Target, a chorismate mutase from an unclassified Gemmatimonadota bacterium: MIEHWREDIDHLDRVLVRLLNLRARLVLRIARSKRAAGLSVRAPAREREVLRDVVDANPGPLAESAVLAVFRLIIRESRRLEEDM

Starting antibody Fv: VH: EVQLQESGPSLVKPSQTLSLTCSVTGDSITSYRWSWIRKFPGNKLEYMGYIFISGFTEYHPSLKSRISITRDTSKNQYYLQLNSVTTEDTATYYCARYPPGYWGQGTSVTVSS VL: DIVLTQSPATLSVTPGDSVSLSCRASQSVDFLLHWYQQKSHESPRLLIKYGDTPLSGIPSRFSGSGSGTDFTLSINSVETEDFGMYFCQQSYNYVQTFGGGTKLEIK

The two are predicted to dock like this:
Amino acid sequence: MIEHWREDIDHLDRVLVRLLNLRARLVLRIARSKRAAGLSVRAPAREREVLRDVVDANPGPLAESAVLAVFRLIIRESRRLEEDM
Amino acid sequence: EVQLQESGPSLVKPSQTLSLTCSVTGDSITSYRWSWIRKFPGNKLEYMGYIFISGFTEYHPSLKSRISITRDTSKNQYYLQLNSVTTEDTATYYCARYPPGYWGQGTSVTVSS
Amino acid sequence: DIVLTQSPATLSVTPGDSVSLSCRASQSVDFLLHWYQQKSHESPRLLIKYGDTPLSGIPSRFSGSGSGTDFTLSINSVETEDFGMYFCQQSYNYVQTFGGGTKLEIK
Repeated sequence: MIEHWREDIDHLDRVLVRLLNLRARLVLRIARSKRAAGLSVRAPAREREVLRDVVDANPGPLAESAVLAVFRLIIRESRRLEEDM
Repeated sequence: EVQLQESGPSLVKPSQTLSLTCSVTGDSITSYRWSWIRKFPGNKLEYMGYIFISGFTEYHPSLKSRISITRDTSKNQYYLQLNSVTTEDTATYYCARYPPGYWGQGTSVTVSS
Repeated sequence: DIVLTQSPATLSVTPGDSVSLSCRASQSVDFLLHWYQQKSHESPRLLIKYGDTPLSGIPSRFSGSGSGTDFTLSINSVETEDFGMYFCQQSYNYVQTFGGGTKLEIK
């Protein structure tokens, strides 16, 4: 019983890693397009919108604080990735 | 448009169980988190707990030993059960949808001999 | 529990005055702070969500500001229908809490 749940979590973790990298690739495409158009890559208003959207979408059981902590890290690492390009 | 309506007894005797129903229209009970909130005489609001989309519940620690929130997805209803009530449980009880913004009308419950 | 302390407890004003209501959290709640108005014999009405975002249909004289621990609800040019109770609520933690309220009353 517990071993089946652990195997399910292992599978989900692999999916999560792939989804994070898919998101990162889209972030880089957007950043490249903005630079080619002479636009600022940094988008504080958009970042606030993302955080509000993920809070609105949160079905639980994670608390809003947990979802925010994760997505603030995702946004921070996406910004670092943009800065390295 | 989502609407919430509380129903249940207005008078409950001490040591009994308070049972309330929230009937929801306009949204599926399985699409959001749904909560119970109460307002005491003197205008103090207390968040009692909620039921997640998954069916798991989270309760205020002071109520954890005697509260139960359940749902019936076929009736699109969710329920509050509060055991071993005292006069201190006299309040107006509200059901509400989370994220915030949609509340029922509230139902007044008096706990008295 | 995250404690929300609202001040002042009572605010007596004349219609046309502008006022600010304070809500201070015992720890950061990020932007997850909401403001409600409750008039006698009515359900609470959500005015501002996420610290600063008015709901549709809320008069423009209501505005919210702040993040973290200090939040303010401002009412520019109070109207007679604005008198009543105002509550803040945090939804940051699993245990959500309300402030004790501010009563806005006619002077």

The site comprises two helical stretches of the target, L51 to D56 and E64 to R72, and the N58 to A63 loop between them. The light chain covers the helices, and both chains touch the loop. Numbering is sequential along each chain, without an antibody scheme. All structures and outcomes here are computed, and none is a laboratory result. Each round modifies the parent sequence, the best design so far, and its substitutions are discarded unless noted.

Round 1 combines light-chain F31K and Y94D. Predicted binding strength is lower than for the parent sequence. F31 originally lies against target L51, R52, V55 and L68, while Y94 touches L62 and A63 and hydrogen-bonds to the loop backbone. The variant cannot be placed reliably, so its contacts are unknown, but charges plausibly suit these largely nonpolar surfaces poorly.

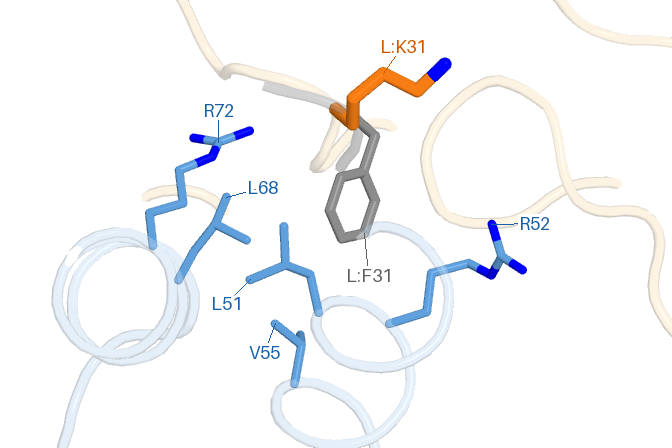
Light-chain F31K near target L51, R52, V55, L68 and R72, with the old side chain gray, the new one orange and target residues blue. These views use one predicted model apiece and draw its polar contacts as dashes; the text counts only contacts that most of the models share.

The short version for round 2, light-chain Y50P with Y94F: predicted binding is worse. Y50 in CDR-L2 rests on target R52, V55 and D56 and hydrogen-bonds to D56, whereas proline only grazes R52. F94 still lies against the loop but lacks the hydroxyl for backbone hydrogen bonds. Light-chain F31 also loses target V55.

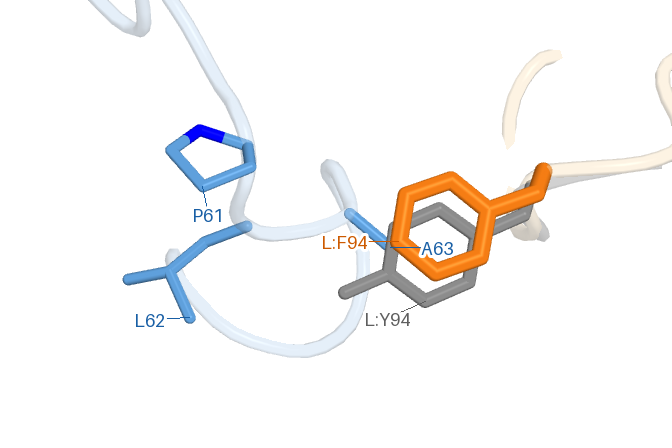
Light-chain Y94F beside target P61, L62 and A63.

In round 3, calculations indicate that light-chain Y92S with Y94V is roughly neutral toward complex formation. S92 gives up packing on target S65 but retains the hydrogen bonds, which use the binder's backbone. V94 touches only A63. Both CDR-L3 rings appear dispensable in this combination.

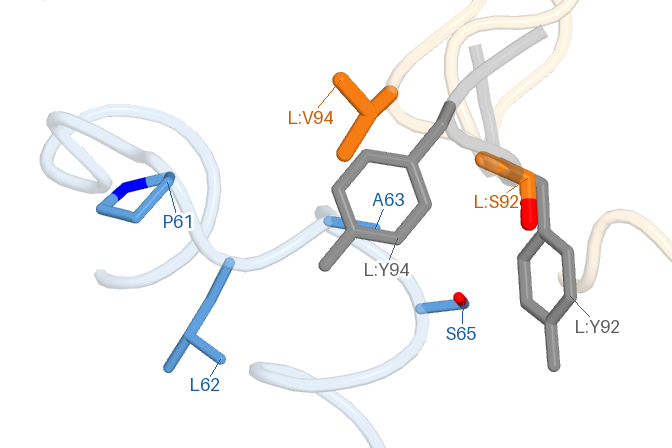
Light-chain Y92S and Y94V with target P61, L62, A63 and S65.

Round 4 pairs heavy-chain R33H with light-chain D52W, a step backward in predicted binding. H33 hydrogen-bonds to the backbone of target N58 but forfeits arginine's salt bridge with E64. W52 loses the bridge to target R52 and finds no lasting replacement. New contacts elsewhere apparently cannot offset these losses and reduced packing on target V55.

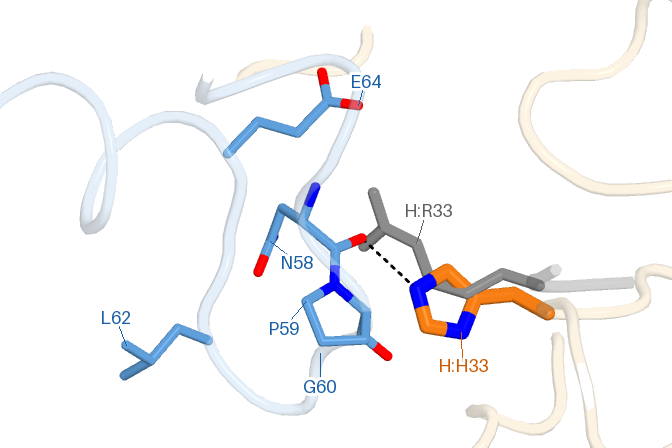
Heavy-chain R33H near target N58, P59 and E64.

With light-chain D30R and T53V in round 5, the binder is predicted to hold the target far less firmly. In the parent sequence, D30 pairs with target R72 and T53 hydrogen-bonds to target R52. No dependable bound arrangement emerges for the variant. Arginine facing arginine probably repels, and valine cannot supply threonine's hydroxyl.

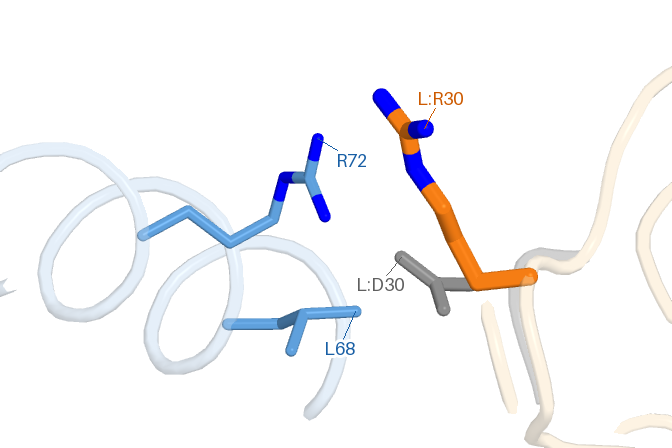
Light-chain D30R beside target L68 and R72.

With heavy-chain F56E in round 6, the modelled complex seems more tightly bound. This CDR-H2 phenylalanine has no lasting target contact, and glutamate only brushes P61. Light-chain Y94 gains packing on P61, so the benefit may be indirect. F56E joins the parent sequence.

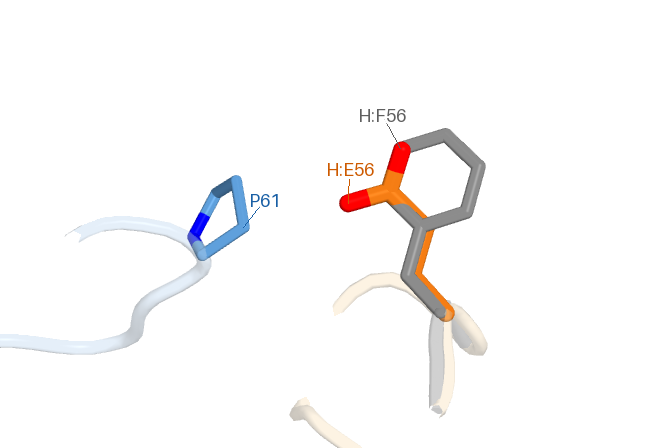
Heavy-chain F56E near target P61.

Round 7 tries light-chain F31I with Y92D, and predicted binding strength falls below that of the parent sequence. I31 reaches target L51 and L68 but misses R52 and V55, suggesting that the broad ring covers this patch better. D92 keeps the backbone hydrogen bonds to target S65 without the packing.

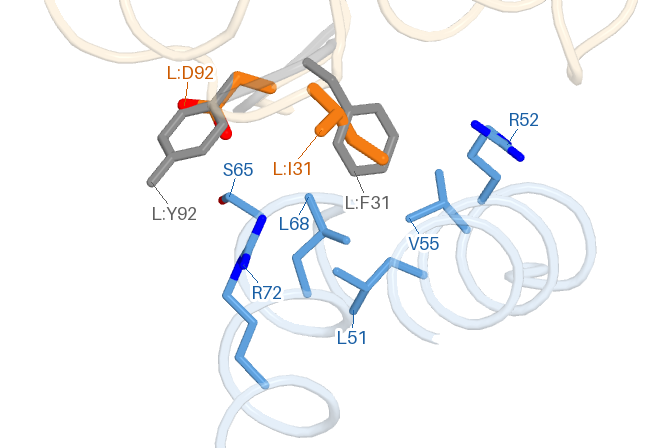
Light-chain F31I and Y92D with target L51, R52, V55, S65 and L68.

The short version for round 8, heavy-chain F52Y with light-chain D52Q: binding is predicted to be weaker. Heavy-chain Y52 sits on target G60 and P61 just as phenylalanine does. Light-chain D52 bridges target R48 and R52 in this parent, and neutral glutamine merely skims them. Light-chain F31 also loses target V55, and Y94 loses P61, so the missing charge may be only part of the cause.

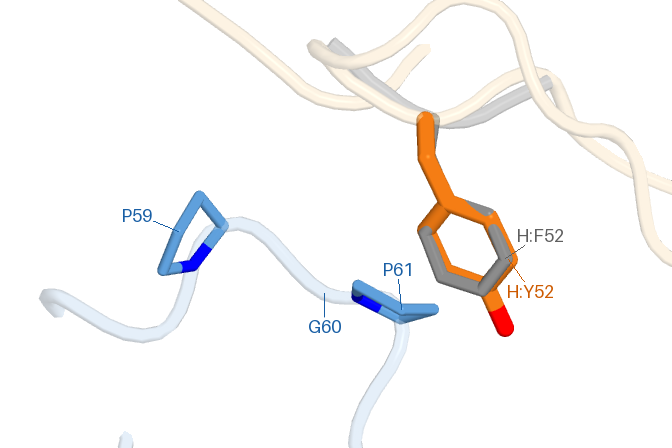
Heavy-chain F52Y beside target P59, G60 and P61.

In round 9, calculations indicate that light-chain Y92D with Y94M strongly disfavors complex formation. D92 again keeps only its backbone hydrogen bonds to target S65. M94 touches target P61 and A63 but loses L62 and the hydrogen bond to P61. Since serine and valine are tolerated here with similar losses, the contacts do not explain so large a drop.

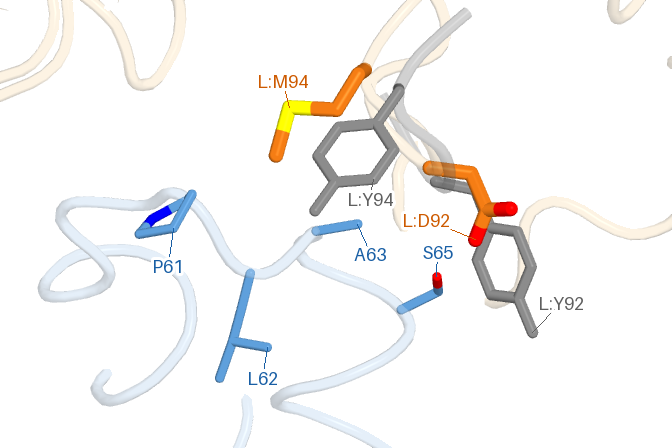
Light-chain Y92D and Y94M with target P61, L62, A63 and S65.

Round 10, light-chain F31M with Y50P, is a setback in predicted binding. Methionine, like isoleucine, reaches only target L51 and L68, and proline again abandons V55 and D56. Neither position now covers V55, which probably matters. Light-chain Y92 also loses a backbone hydrogen bond to target S65.

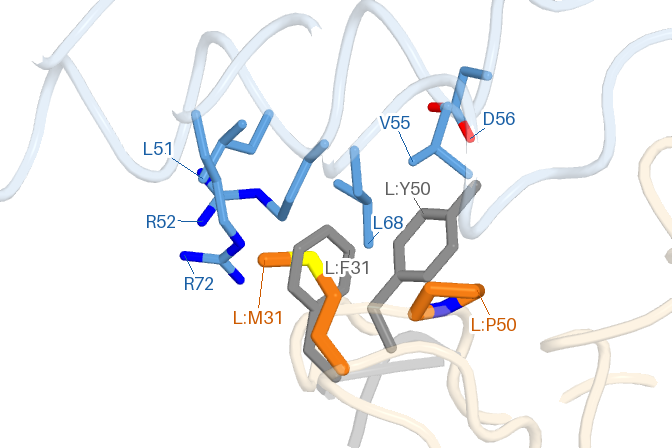
Light-chain F31M and Y50P with target L51, R52, V55, D56 and L68.

With heavy-chain I53V and light-chain L55M in round 11, the binder is expected to hold the target more firmly. V53 rests on target P59 as isoleucine does, and light-chain position 55 has no stable contact either way. Heavy-chain Y98 loses its hydrogen bond to target E64, while light-chain K49 gains a salt bridge with D56. That bridge also appears in rounds 7, 8 and 10, so it is an incomplete explanation. Both substitutions carry forward.

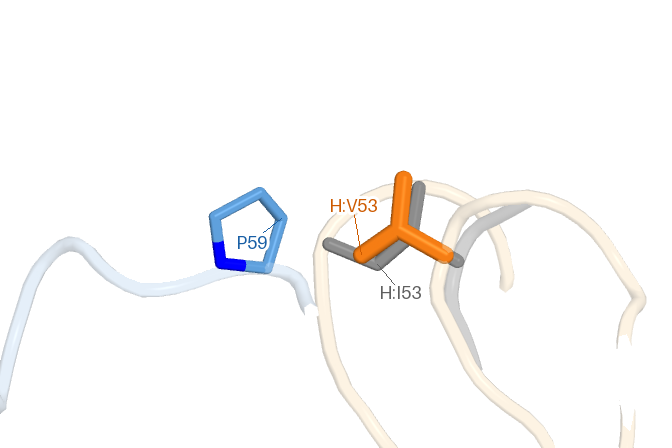
Heavy-chain I53V beside target P59.

With light-chain L32V and Q96H in round 12, the modelled complex seems more tightly bound. V32 keeps target E64 but releases V55 and L68, and position 96 makes no persistent contact before or after. Light-chain Y92 now reaches target L68, light-chain T53 regains its hydrogen bond to R52, and heavy-chain R33 bonds to the N58 backbone. R33 loses P59, and Y92 loses a hydrogen bond to S65. The smaller valine may let its neighbors settle, though neither substitution is tested alone. Both enter the parent sequence.

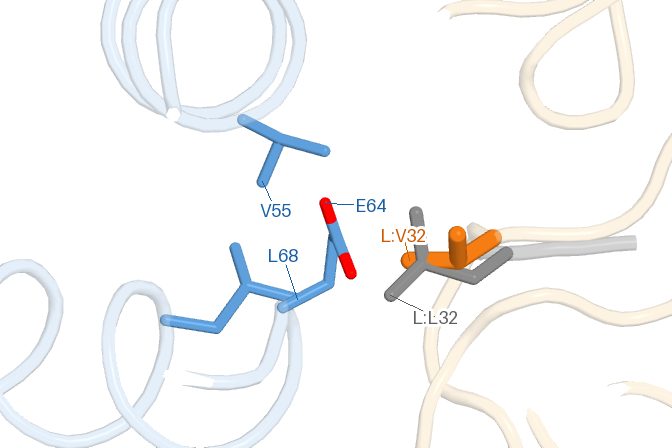
Light-chain L32V with target V55, E64 and L68.

For heavy-chain S54G in round 13, predicted binding strength is about level with the parent sequence. Neither serine nor glycine engages the target, and added packing of heavy-chain E56 on target P61 makes little apparent difference.

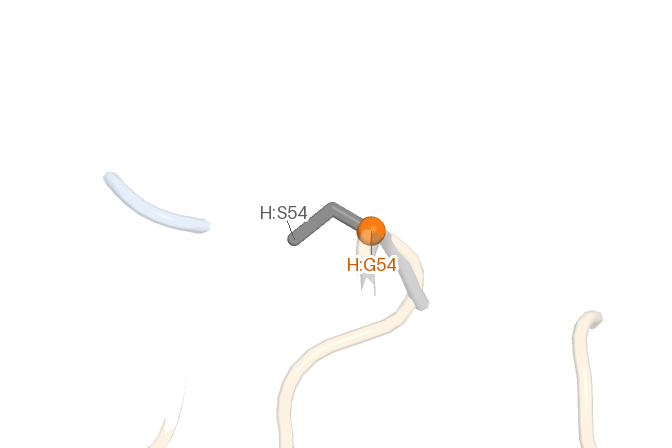
Heavy-chain S54G, with no target residue close enough to draw.

The short version for round 14, heavy-chain Y98H with light-chain D30E: binding is expected to be worse. H98 in CDR-H3 trades packing on target E64 for a hydrogen bond, and E30 preserves the contacts with target L68 and R72. The lost packing may contribute, as may the disappearance of the bridge from light-chain K49 to target D56.

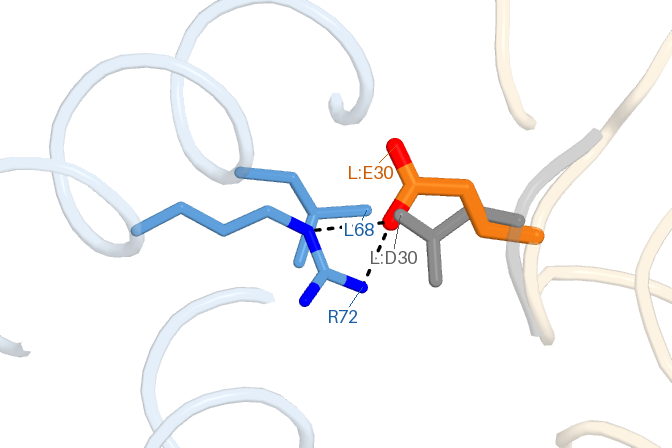
Light-chain D30E beside target L68 and R72.

In round 15, calculations indicate that heavy-chain R33L with light-chain D52E disfavors complex formation. L33 touches target P59 but can bond with neither N58 nor E64. Light-chain E52 bridges target R52, which D52 no longer does in this parent, while light-chain T53 loses its bond there. As in round 4, losing the positive charge opposite E64 is a plausible cause.

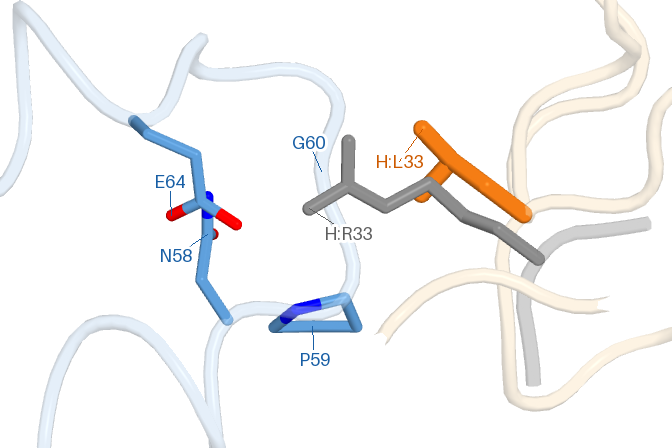
Heavy-chain R33L near target N58, P59 and E64.

Round 16, heavy-chain R33K with G101A, is neither a clear gain nor a loss in predicted binding. Lysine keeps the bonds to target N58 and E64 and adds packing on P59, supporting a role for the charge. Position 101 has no steady contact either way. Heavy-chain Y98 and P99 and light-chain T53 lose their contacts at little apparent net cost.

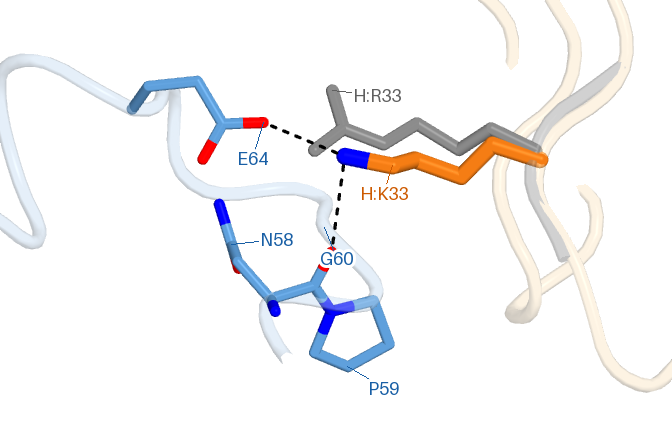
Heavy-chain R33K near target N58, P59 and E64.

With heavy-chain R33K and P99D in round 17, the binder is predicted to hold the target about as firmly. Lysine again preserves the bonds to target N58 and E64. D99 gives up proline's packing on target D56, and heavy-chain Y98 and light-chain T53 again disengage, suggesting these contacts are secondary.

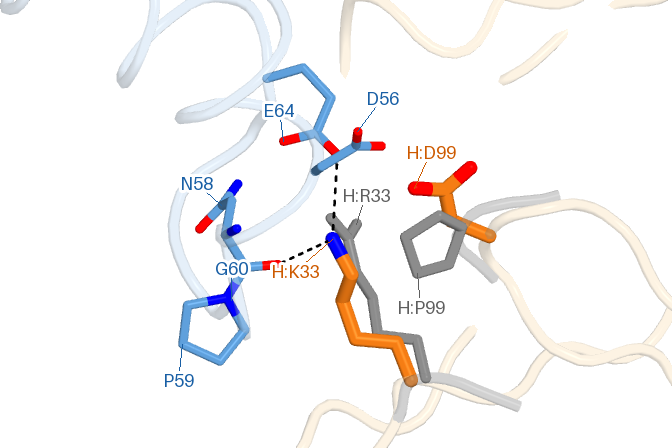
Heavy-chain R33K and P99D with target D56, N58, P59 and E64.

The best design comes from round 12 and carries heavy-chain I53V and F56E with light-chain L32V, L55M and Q96H. Its modelled interface is confident, and its predicted binding is far better than at the start.

Final sequence: VH: EVQLQESGPSLVKPSQTLSLTCSVTGDSITSYRWSWIRKFPGNKLEYMGYIFVSGETEYHPSLKSRISITRDTSKNQYYLQLNSVTTEDTATYYCARYPPGYWGQGTSVTVSS VL: DIVLTQSPATLSVTPGDSVSLSCRASQSVDFVLHWYQQKSHESPRLLIKYGDTPMSGIPSRFSGSGSGTDFTLSINSVETEDFGMYFCQQSYNYVHTFGGGTKLEIK

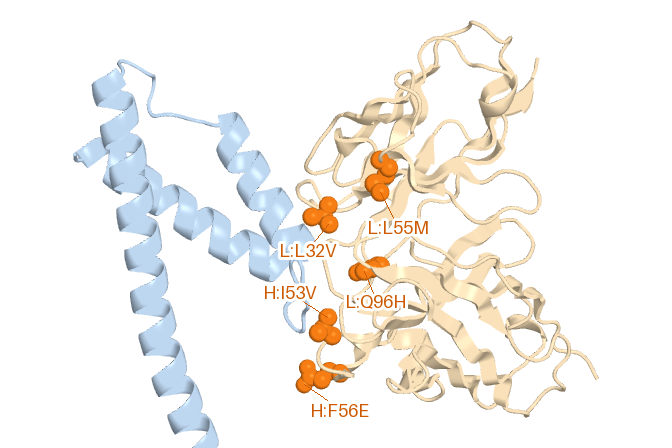
The final complex, with the target pale blue, the binder pale orange and side chains that differ from the start as orange spheres.

Against this target, the predictions favor aromatic rings at light-chain 31 and 50, covering L51, R52, V55, D56 and L68. They favor arginine or lysine at heavy-chain 33 opposite E64, and aspartate at light-chain 30 opposite R72. Light-chain K49 and T53 add polar contacts with target D56 and R52, while heavy-chain F52 and V53 supply nonpolar cover for P59 to P61. Light-chain 92 binds target S65 through its backbone, and tyrosine or serine appears acceptable there, as does tyrosine or valine at 94. Predicted gains come from substitutions with few direct contacts or none.

The predictions argue against removing the ring at light-chain 31 or 50, placing arginine at light-chain 30 or aspartate at 92, and losing the charge at heavy-chain 33. Each of these is tested only alongside another substitution, so its individual cost remains an inference.